Side-chain preferences of an antibody Fv designed against a Kribbella acetyltransferase

The target is a putative GNAT family acetyltransferase from Kribbella, possibly a single domain of that protein. The site considered here spans several strands, a helical region and nearby loops.

Target sequence: MDNDDVTVADAPEHHRYEARDASGALMGIATYRRTSDHITFLHTETMPEFQGRGVAGKVARQSLEDARAAGIKVRPACPYYIQYFEKHPEYADLLEGVAS

Starting antibody Fv: VH: EVQLQQSGPELVQPGASVKISCKTSGYGFSIQRHHWVKQSHGKSLEWIGGILPLIGKISYKQSFKDKATLTVDKSSSTAYMELNSLTSEDSAVYYCATDVEDYWGQGTLVTVSA VL: DILLTQSPAILSVSPGERVSFSCRASQSIEDELHWFQQRINGSPRLLIEYASEPVSGIPSRFSGSGSGTDFTLTINSVESEDIADYYCQQGYTFRYTFGSGTKLEIK

The two are predicted to dock like this:
């Protein structure tokens, strides 16, 4: 139910990924800094009314899939992304210093 | 929150080895890059090397390649640096740090006495 | 490896003056330049990350600017507690490098 209503997209004008529901309401964010070689995720936040619905996980998954598709490495610098990599070792190839 | 706690000061003889520990409390030990930095008295900071535990990536500054050995113990969330064949030029404060910029250990003073 | 050149080696100023610290990289590091303060007998303390972003708890008199190869740390109005060494550090590559530092003295 909640998973089907969540759209995650990069908002480069705000230097963040955004999760939105079908009405366009902002559910959560992951802010970042990007260079030509890597993206560093600095802060993750889920809006209070959307907590407990897996929003942060959907943002993390989409952002990591995008990084893989772009050939860009990832530096997890916020607590959520650090824990996400621990729980999802299938993304370990994205960590800087790993040959693809 | 991540915190780094280093082992205490060492007074050692020339030719000996020393192993400094850096325990990470909190989360993320395996996916953070753990760096070691030397600061000789009155001198600037010098990167020694770094290790990324999850994938076993290790890199050293060339001048430390035969001096320092970086290891980890994932079960205790502890990074280690061993310095071998100590001379007076190895007397320094040694810091551990992670790739999150706010997290440096308190430093470990190593004194190599004649 | 990426060289960071800090200048000058020593800055000597009076309380209340504006002071600027320079760091130049041997190649572009985009915005991945970080500034540290180290007081005598203290550990390094992060002031500014990513060239221009003050970390939480840092006095507002500290600011950073620059991108690419040329970077500046500024103290708008120096206080006596700012007596310290200041280092730049690049985190662009896995192989970190540091500048040689600038010593700030207060007259």
């Amino acid at each position: 139910m909640d998973n089907d209503d969540v759209t995650v997209a990069d908002a480069p004008e705000h230097h963040r990924y955004e999760a939105r529901d079908a009405s366009g309401a902002l559910m959560g964010i992951a802010t970042y800094r990007r260079t030509s070689d890597h993206i560093t995720f600095l802060h993750t936040e889920t809006m209070p009314e959307f907590q407990g619905r897996g929003v942060a996980g959907k943002v993390a998954r989409q952002s990591l899939e995008d990084a893989r598709a772009a050939g860009i490495k990832v530096r997890p610098a916020c607590p959520y992304y650090i824990q996400y990599f621990e729980k999802h070792p299938e993304y370990a190839d994205l960590l800087e210093g790993v040959a693809s | 929150e991540v915190q780094l706690q280093q082992s205490g000061p060492e007074l050692v003889q020339p030719g000996a080895s020393v192993k400094i520990s850096c325990k990470t409390s909190g989360y993320g030990f395996s996916i953070q890059r753990h760096h070691w930095v030397k600061q000789s008295h009155g001198k600037s900071l010098e990167w020694i090397g770094g290790i990324l535990p999850l994938i076993g990536k290790i890199s050293y500054k060339q001048s430390f390649k035969d001096k320092a050995t970086l290891t980890v113990d994932k079960s205790s969330s502890t990074a280690y640096m061993e310095l071998n064949s100590l001379t007076s030029e190895d007397s320094a404060v040694y810091y551990c740090a992670t790739d999150v910029e706010d997290y440096w250990g308190q430093g470990t003073l190593v004194t190599v006495s004649a | 490896d990426i060289l960071l050149t800090q200048s000058p080696a020593i800055l000597s100023v009076s309380p209340g003056e504006r002071v600027s610290f320079s760091c130049r990289a041997s190649q572009s590091i985009e915005d991945e330049l970080h500034w540290f303060q180290q007081r005598i007998n203290g550990s390094p303390r992060l002031l500014i990350e990513y060239a221009s972003e003050p970390v939480s708890g840092i006095p507002s008199r500290f600011s950073g600017s620059g991108s690419g190869t040329d970077f500046t740390l500024t103290i708008n109005s120096v206080e006596s507690e700012d007596i310290a060494d200041y280092y730049c550090q690049q985190g662009y590559t896995f192989r970190y490098t540091f500048g040689s530092g600038t010593k700030l003295e207060i007259k």

Residues are numbered sequentially along each chain, not by an antibody scheme. In the starting design, the heavy chain covers a largely hydrophobic surface that includes target P79, I82, F85, A92 and L95, with E86 alongside. The light chain meets a more polar surface around target R33, T35, H38 and R75. All structures and outcomes are computed rather than measured, with each effect drawn from a comparison of predicted interfaces.

The first variant is heavy-chain R33G, in CDR-H1, where the arginine only grazes target E96. The replacement is predicted to disfavor binding, and the starting design stays. The variant has no reliable modelled pose. So faint a contact hardly explains the loss, although the arginine may help shape the loop or complement the nearby negative charge.

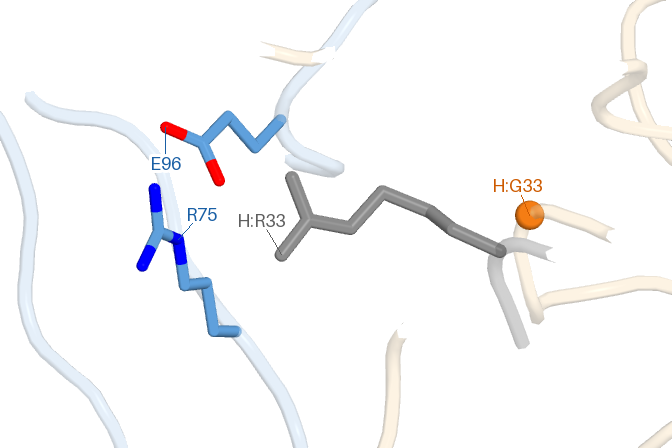
Heavy-chain R33G is shown with target R75 and E96, with the old side chain gray, the new one orange and target residues blue, as in every close-up. Dashes in these pictures mark polar contacts in a single prediction; a bond that most other predictions lack is treated as absent in the text.

Heavy-chain I55K changes a CDR-H2 isoleucine that rests against target V98. The calculations indicate that it favors complex formation, and it becomes the best design so far. Lysine also lies against V98, so the contacts leave the gain unexplained. Its long stem may preserve the packing while its charged tip suits a partly exposed position.

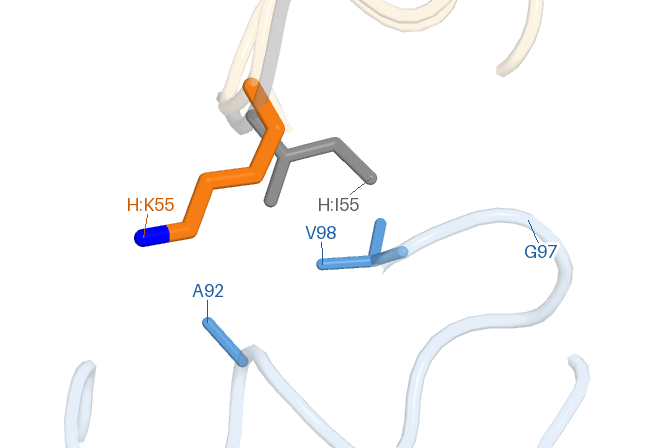
Heavy-chain I55K is shown with target A92, G97 and V98.

In CDR-L1, light-chain E30L puts leucine in place of a glutamate that leans on target T35. This is expected to make binding weaker, and it is not kept. Leucine still touches T35, which suggests that glutamate offers more than packing, perhaps a polarity suited to this hydroxyl-bearing target loop.

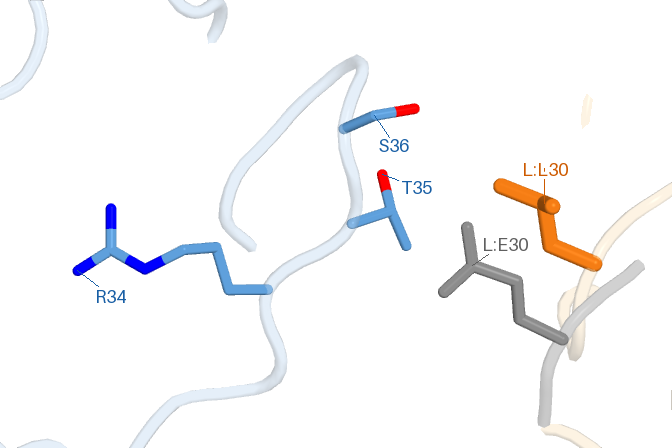
Light-chain E30L is shown with target R34, T35 and S36.

Heavy-chain G28L adds a branched side chain to a CDR-H1 glycine whose backbone forms a hydrogen bond with target E86. Predicted affinity is far lower than that of the best design so far, and glycine stays. The variant cannot be placed on the target with confidence. Leucine may crowd the target helix or disturb a backbone shape that glycine adopts easily.

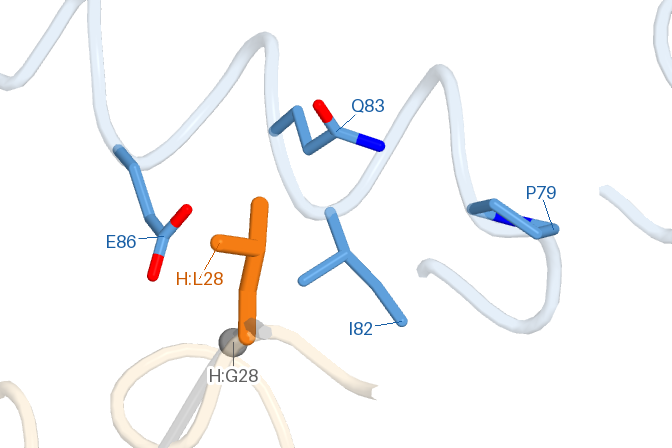
Heavy-chain G28L, laid onto the earlier design's pose, is shown with target P79, I82, Q83 and E86.

Heavy-chain G28S gives the same glycine, bonded to target E86, a small polar side chain. It is predicted to disfavor binding and is dropped. The penalty is milder than with leucine, but the pose is again uncertain, so even a small side chain appears hard to accommodate.

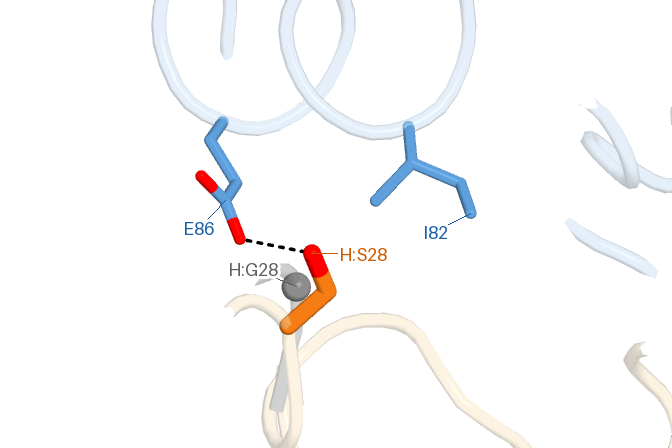
Heavy-chain G28S is shown with target I82 and E86.

Heavy-chain K57S + D99N changes a CDR-H2 lysine that just brushes target G97 and a CDR-H3 aspartate with no consistent target contact. In the calculations the pair favors complex formation, and both replacements are carried forward. The serine forms a hydrogen bond to the backbone of target G97, while the asparagine finds no lasting partner. Elsewhere, heavy-chain I31 gains contact with target P76, light-chain Y92 hydrogen-bonds to target S36, and light-chain F94 meets target G97. The shorter serine may let the target loop settle closer, but the gain cannot be assigned to either replacement alone.

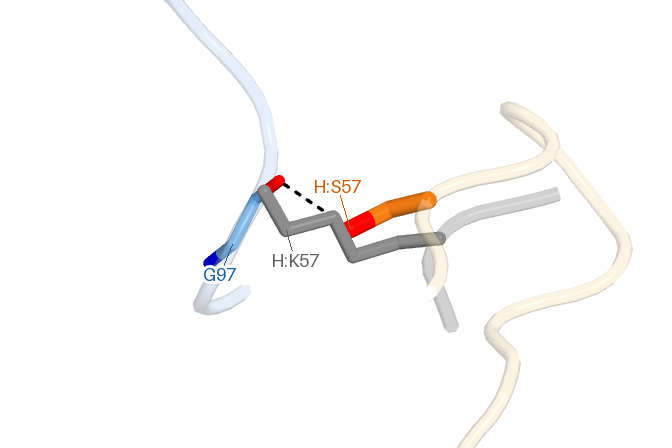
Heavy-chain K57S is shown with target G97.

Light-chain F94Y adds a hydroxyl to a CDR-L3 ring lying against target E96 and G97. Binding is expected to be about the same, and phenylalanine is retained. Tyrosine touches the same residues, so the ring seems to supply the contact and the hydroxyl to add little.

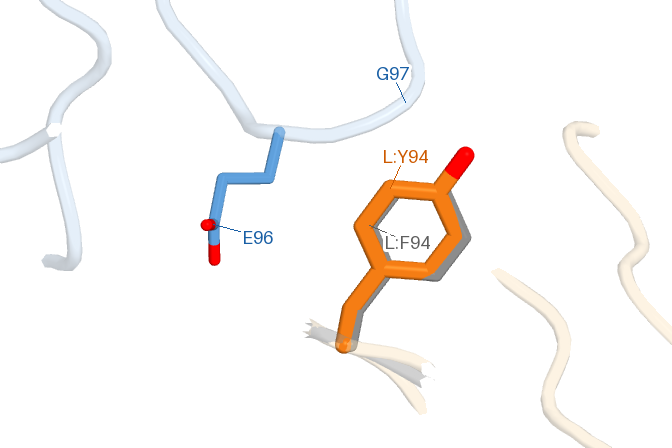
Light-chain F94Y is shown with target E96 and G97.

Light-chain Y50K exchanges a CDR-L2 tyrosine, packed against target R33, for lysine. Computed affinity falls far below that of the best design so far, which is unchanged. No dependable pose emerges. A likely reason is that an aromatic ring makes a good surface for arginine, whereas lysine removes that surface and brings a repelling positive charge.

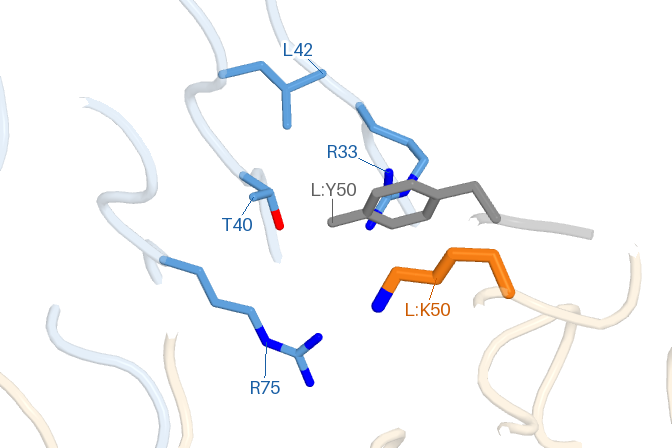
Light-chain Y50K is shown with target R33, T40, L42 and R75.

Heavy-chain S30E + R33S alters two CDR-H1 residues. The serine makes marginal contact with target E86, and the arginine now hydrogen-bonds to the backbone of target E96. The combination is predicted to disfavor binding and is set aside. Neither new residue holds a stable contact. Light-chain E53 gains packing against target R33, but heavy-chain I31, L52 and S57 lose their respective contacts with target P76, L95 and G97. Removal of the arginine could be responsible, as could placing a glutamate near target E86, and this variant does not separate the two.

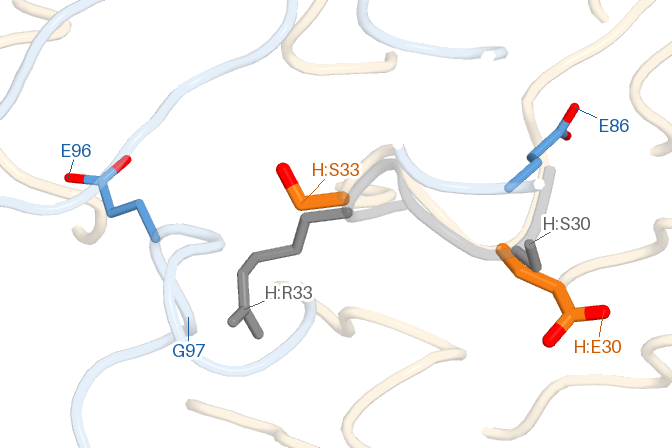
Heavy-chain S30E + R33S is shown with target E86, E96 and G97.

Heavy-chain S30T adds a methyl group to the serine that skims target E86. The calculations find it roughly neutral toward complex formation, so serine stays. Threonine touches E86 just as lightly, consistent with a position at the rim of the interface.

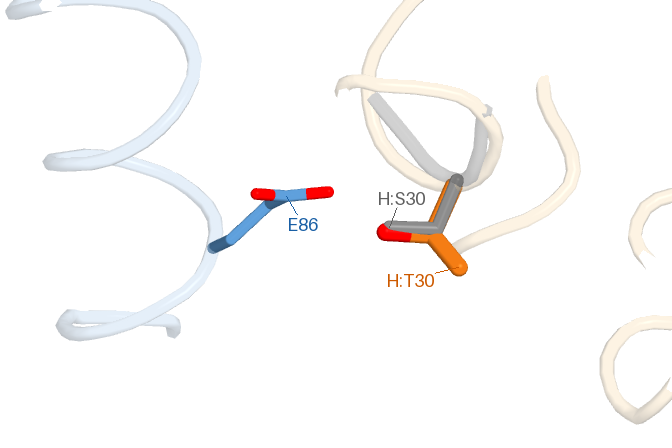
Heavy-chain S30T is shown with target E86.

Heavy-chain K55H replaces the CDR-H2 lysine adopted earlier, which rests on target V98. Binding is expected to weaken, and lysine is kept. Histidine maintains the V98 contact, so the contacts again do not distinguish the residues. Lysine's advantage over both isoleucine and histidine may lie in its flexibility or its full positive charge.

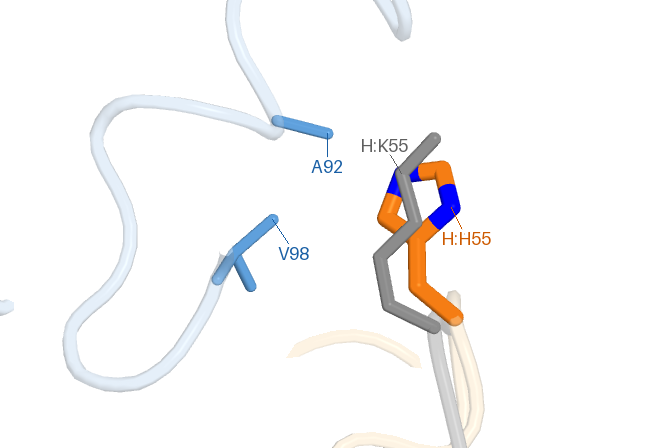
Heavy-chain K55H is shown with target A92 and V98.

Heavy-chain G28D introduces aspartate where the glycine backbone bonds to target E86. Modelled affinity is far lower than for the best design so far, and the variant is discarded. Its pose is unresolved. Since leucine, serine and aspartate all do worse, the position probably needs glycine's small size or backbone freedom, and repulsion from E86 may add to the cost of aspartate.

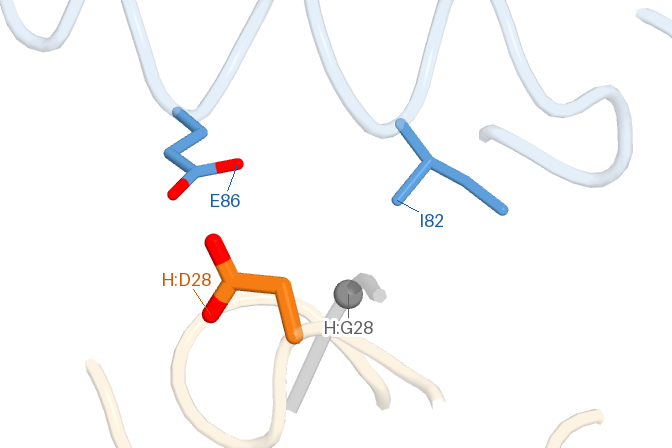
Heavy-chain G28D is shown with target I82 and E86.

Heavy-chain I31W enlarges a CDR-H1 residue nestled among target P76, I82, F85, E86 and L95. It is predicted to disfavor binding strongly and is not adopted. Tryptophan keeps F85, E86 and L95 but trades P76 and I82 for P89 and A92. The hydrogen bonds from heavy-chain G28 to target E86 and from light-chain Y92 to target S36 disappear, although light-chain Y50 and E53 gain packing against target L42 and R33, respectively. The ring seems too large for this hollow and probably shifts the whole interface, at a cost the new contacts do not repay.

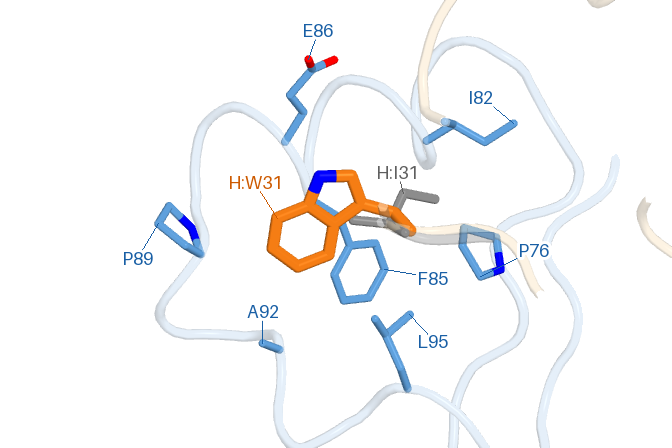
Heavy-chain I31W is shown with target P76, I82, F85, E86, P89, A92 and L95.

Heavy-chain R33I substitutes isoleucine for the arginine bonded to the backbone of target E96. The calculations indicate that it disfavors complex formation, and arginine remains. Isoleucine lies against target V98 instead, as does heavy-chain S59. Heavy-chain K55 leaves V98, bonds to the backbone of target L95 and comes near the like-charged target K73, while heavy-chain I31 and L52 lose target P76 and L95, respectively. Every variant lacking this arginine has fared worse, which suggests that it helps hold the heavy-chain loops in register with the target.

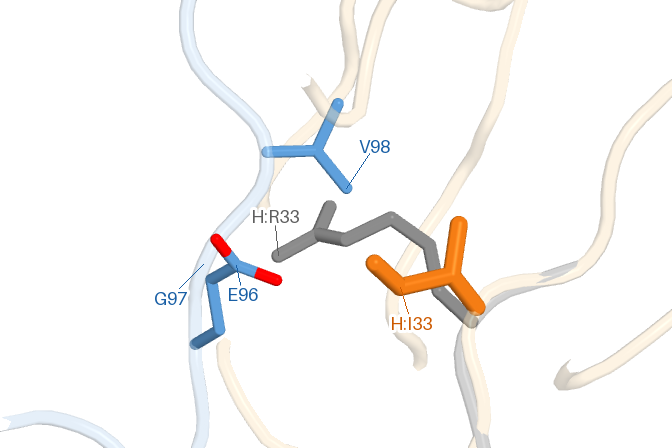
Heavy-chain R33I is shown with target E96, G97 and V98.

Heavy-chain L54V shortens a CDR-H2 side chain that touches target A92. It is expected to make binding tighter, and it joins the best design so far. Valine also touches A92, so the contacts give no clear explanation. A compact side chain may simply sit more easily against this helical surface.

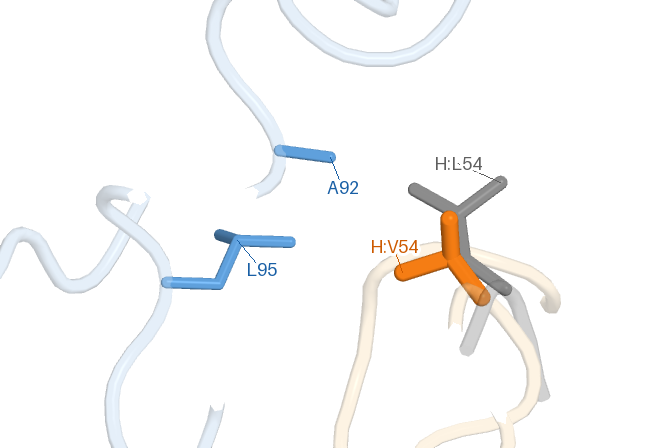
Heavy-chain L54V is shown with target A92 and L95.

Heavy-chain I31V removes one carbon from the isoleucine, which at this stage contacts target I82, F85, E86 and L95. Predicted affinity is higher than that of the best design so far, and the replacement is kept. Valine preserves all of these contacts. Taken with the tryptophan result, this suggests a confined space that valine fills with less strain.

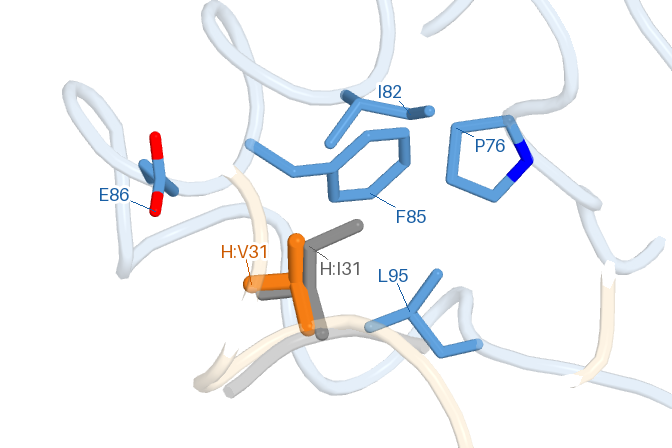
Heavy-chain I31V is shown with target P76, I82, F85, E86 and L95.

Heavy-chain V31A further shortens the side chain that sits among target I82, F85, E86 and L95. It is predicted to disfavor binding, so valine stays. Alanine reaches only I82 and F85. Target E86 loses its bond to heavy-chain G28 and instead bonds to the backbones of heavy-chain F29 and S30, also packing against the latter, while heavy-chain Y27 loses target Q83. Alanine apparently underfills the hollow and lets the loop rearrange.

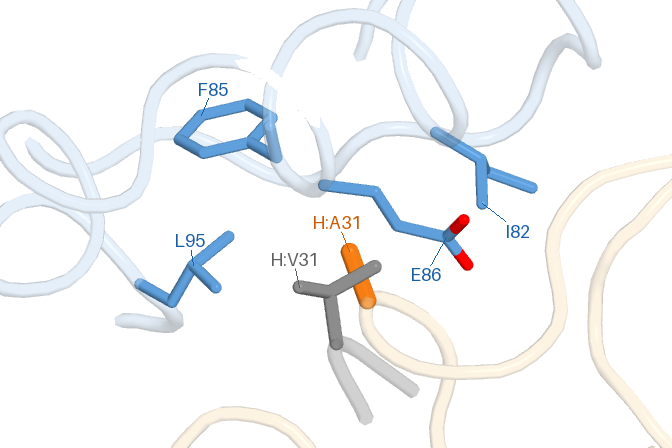
Heavy-chain V31A is shown with target I82, F85, E86 and L95.

The best design overall carries heavy-chain I31V + L54V + I55K + K57S + D99N, with the light chain unchanged. It is predicted to bind far better than the starting design, and its interface is modelled with confidence.

Final sequence: VH: EVQLQQSGPELVQPGASVKISCKTSGYGFSVQRHHWVKQSHGKSLEWIGGILPVKGSISYKQSFKDKATLTVDKSSSTAYMELNSLTSEDSAVYYCATNVEDYWGQGTLVTVSA VL: DILLTQSPAILSVSPGERVSFSCRASQSIEDELHWFQQRINGSPRLLIEYASEPVSGIPSRFSGSGSGTDFTLTINSVESEDIADYYCQQGYTFRYTFGSGTKLEIK

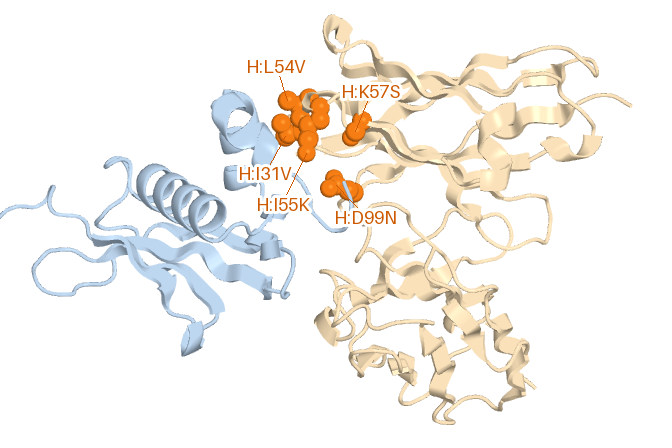
The whole final complex is shown with the target pale blue, the binder pale orange and the side chains that differ from the start as orange spheres.

Against the helical surface of this target, the predictions favor a close fit of compact residues. They call for glycine at heavy-chain 28, whose backbone bonds to target E86, and valine at heavy-chain 31, against target I82, F85 and L95. Valine is also preferred to leucine at heavy-chain 54, beside target A92. Heavy-chain Y27, Q32 and L52 complete this surface but are untested. Arginine at heavy-chain 33, lysine at heavy-chain 55 and the heavy-chain S57 and N99 pair are favored too, although none makes a steady contact in the final model.

On the polar surface, the predictions favor tyrosine at light-chain 50 against target R33 and glutamate at light-chain 30 beside target T35, while either phenylalanine or tyrosine serves at light-chain 94. Among the untested positions, light-chain D31 and E53 form salt bridges with target R33, and light-chain E32 and the backbones of G91 and Y92 hold target R75. The predictions argue against adding a side chain at heavy-chain 28, overfilling or underfilling the space at heavy-chain 31, removing heavy-chain R33, making light-chain 30 hydrophobic, or trading the ring beside target R33 for a positive charge.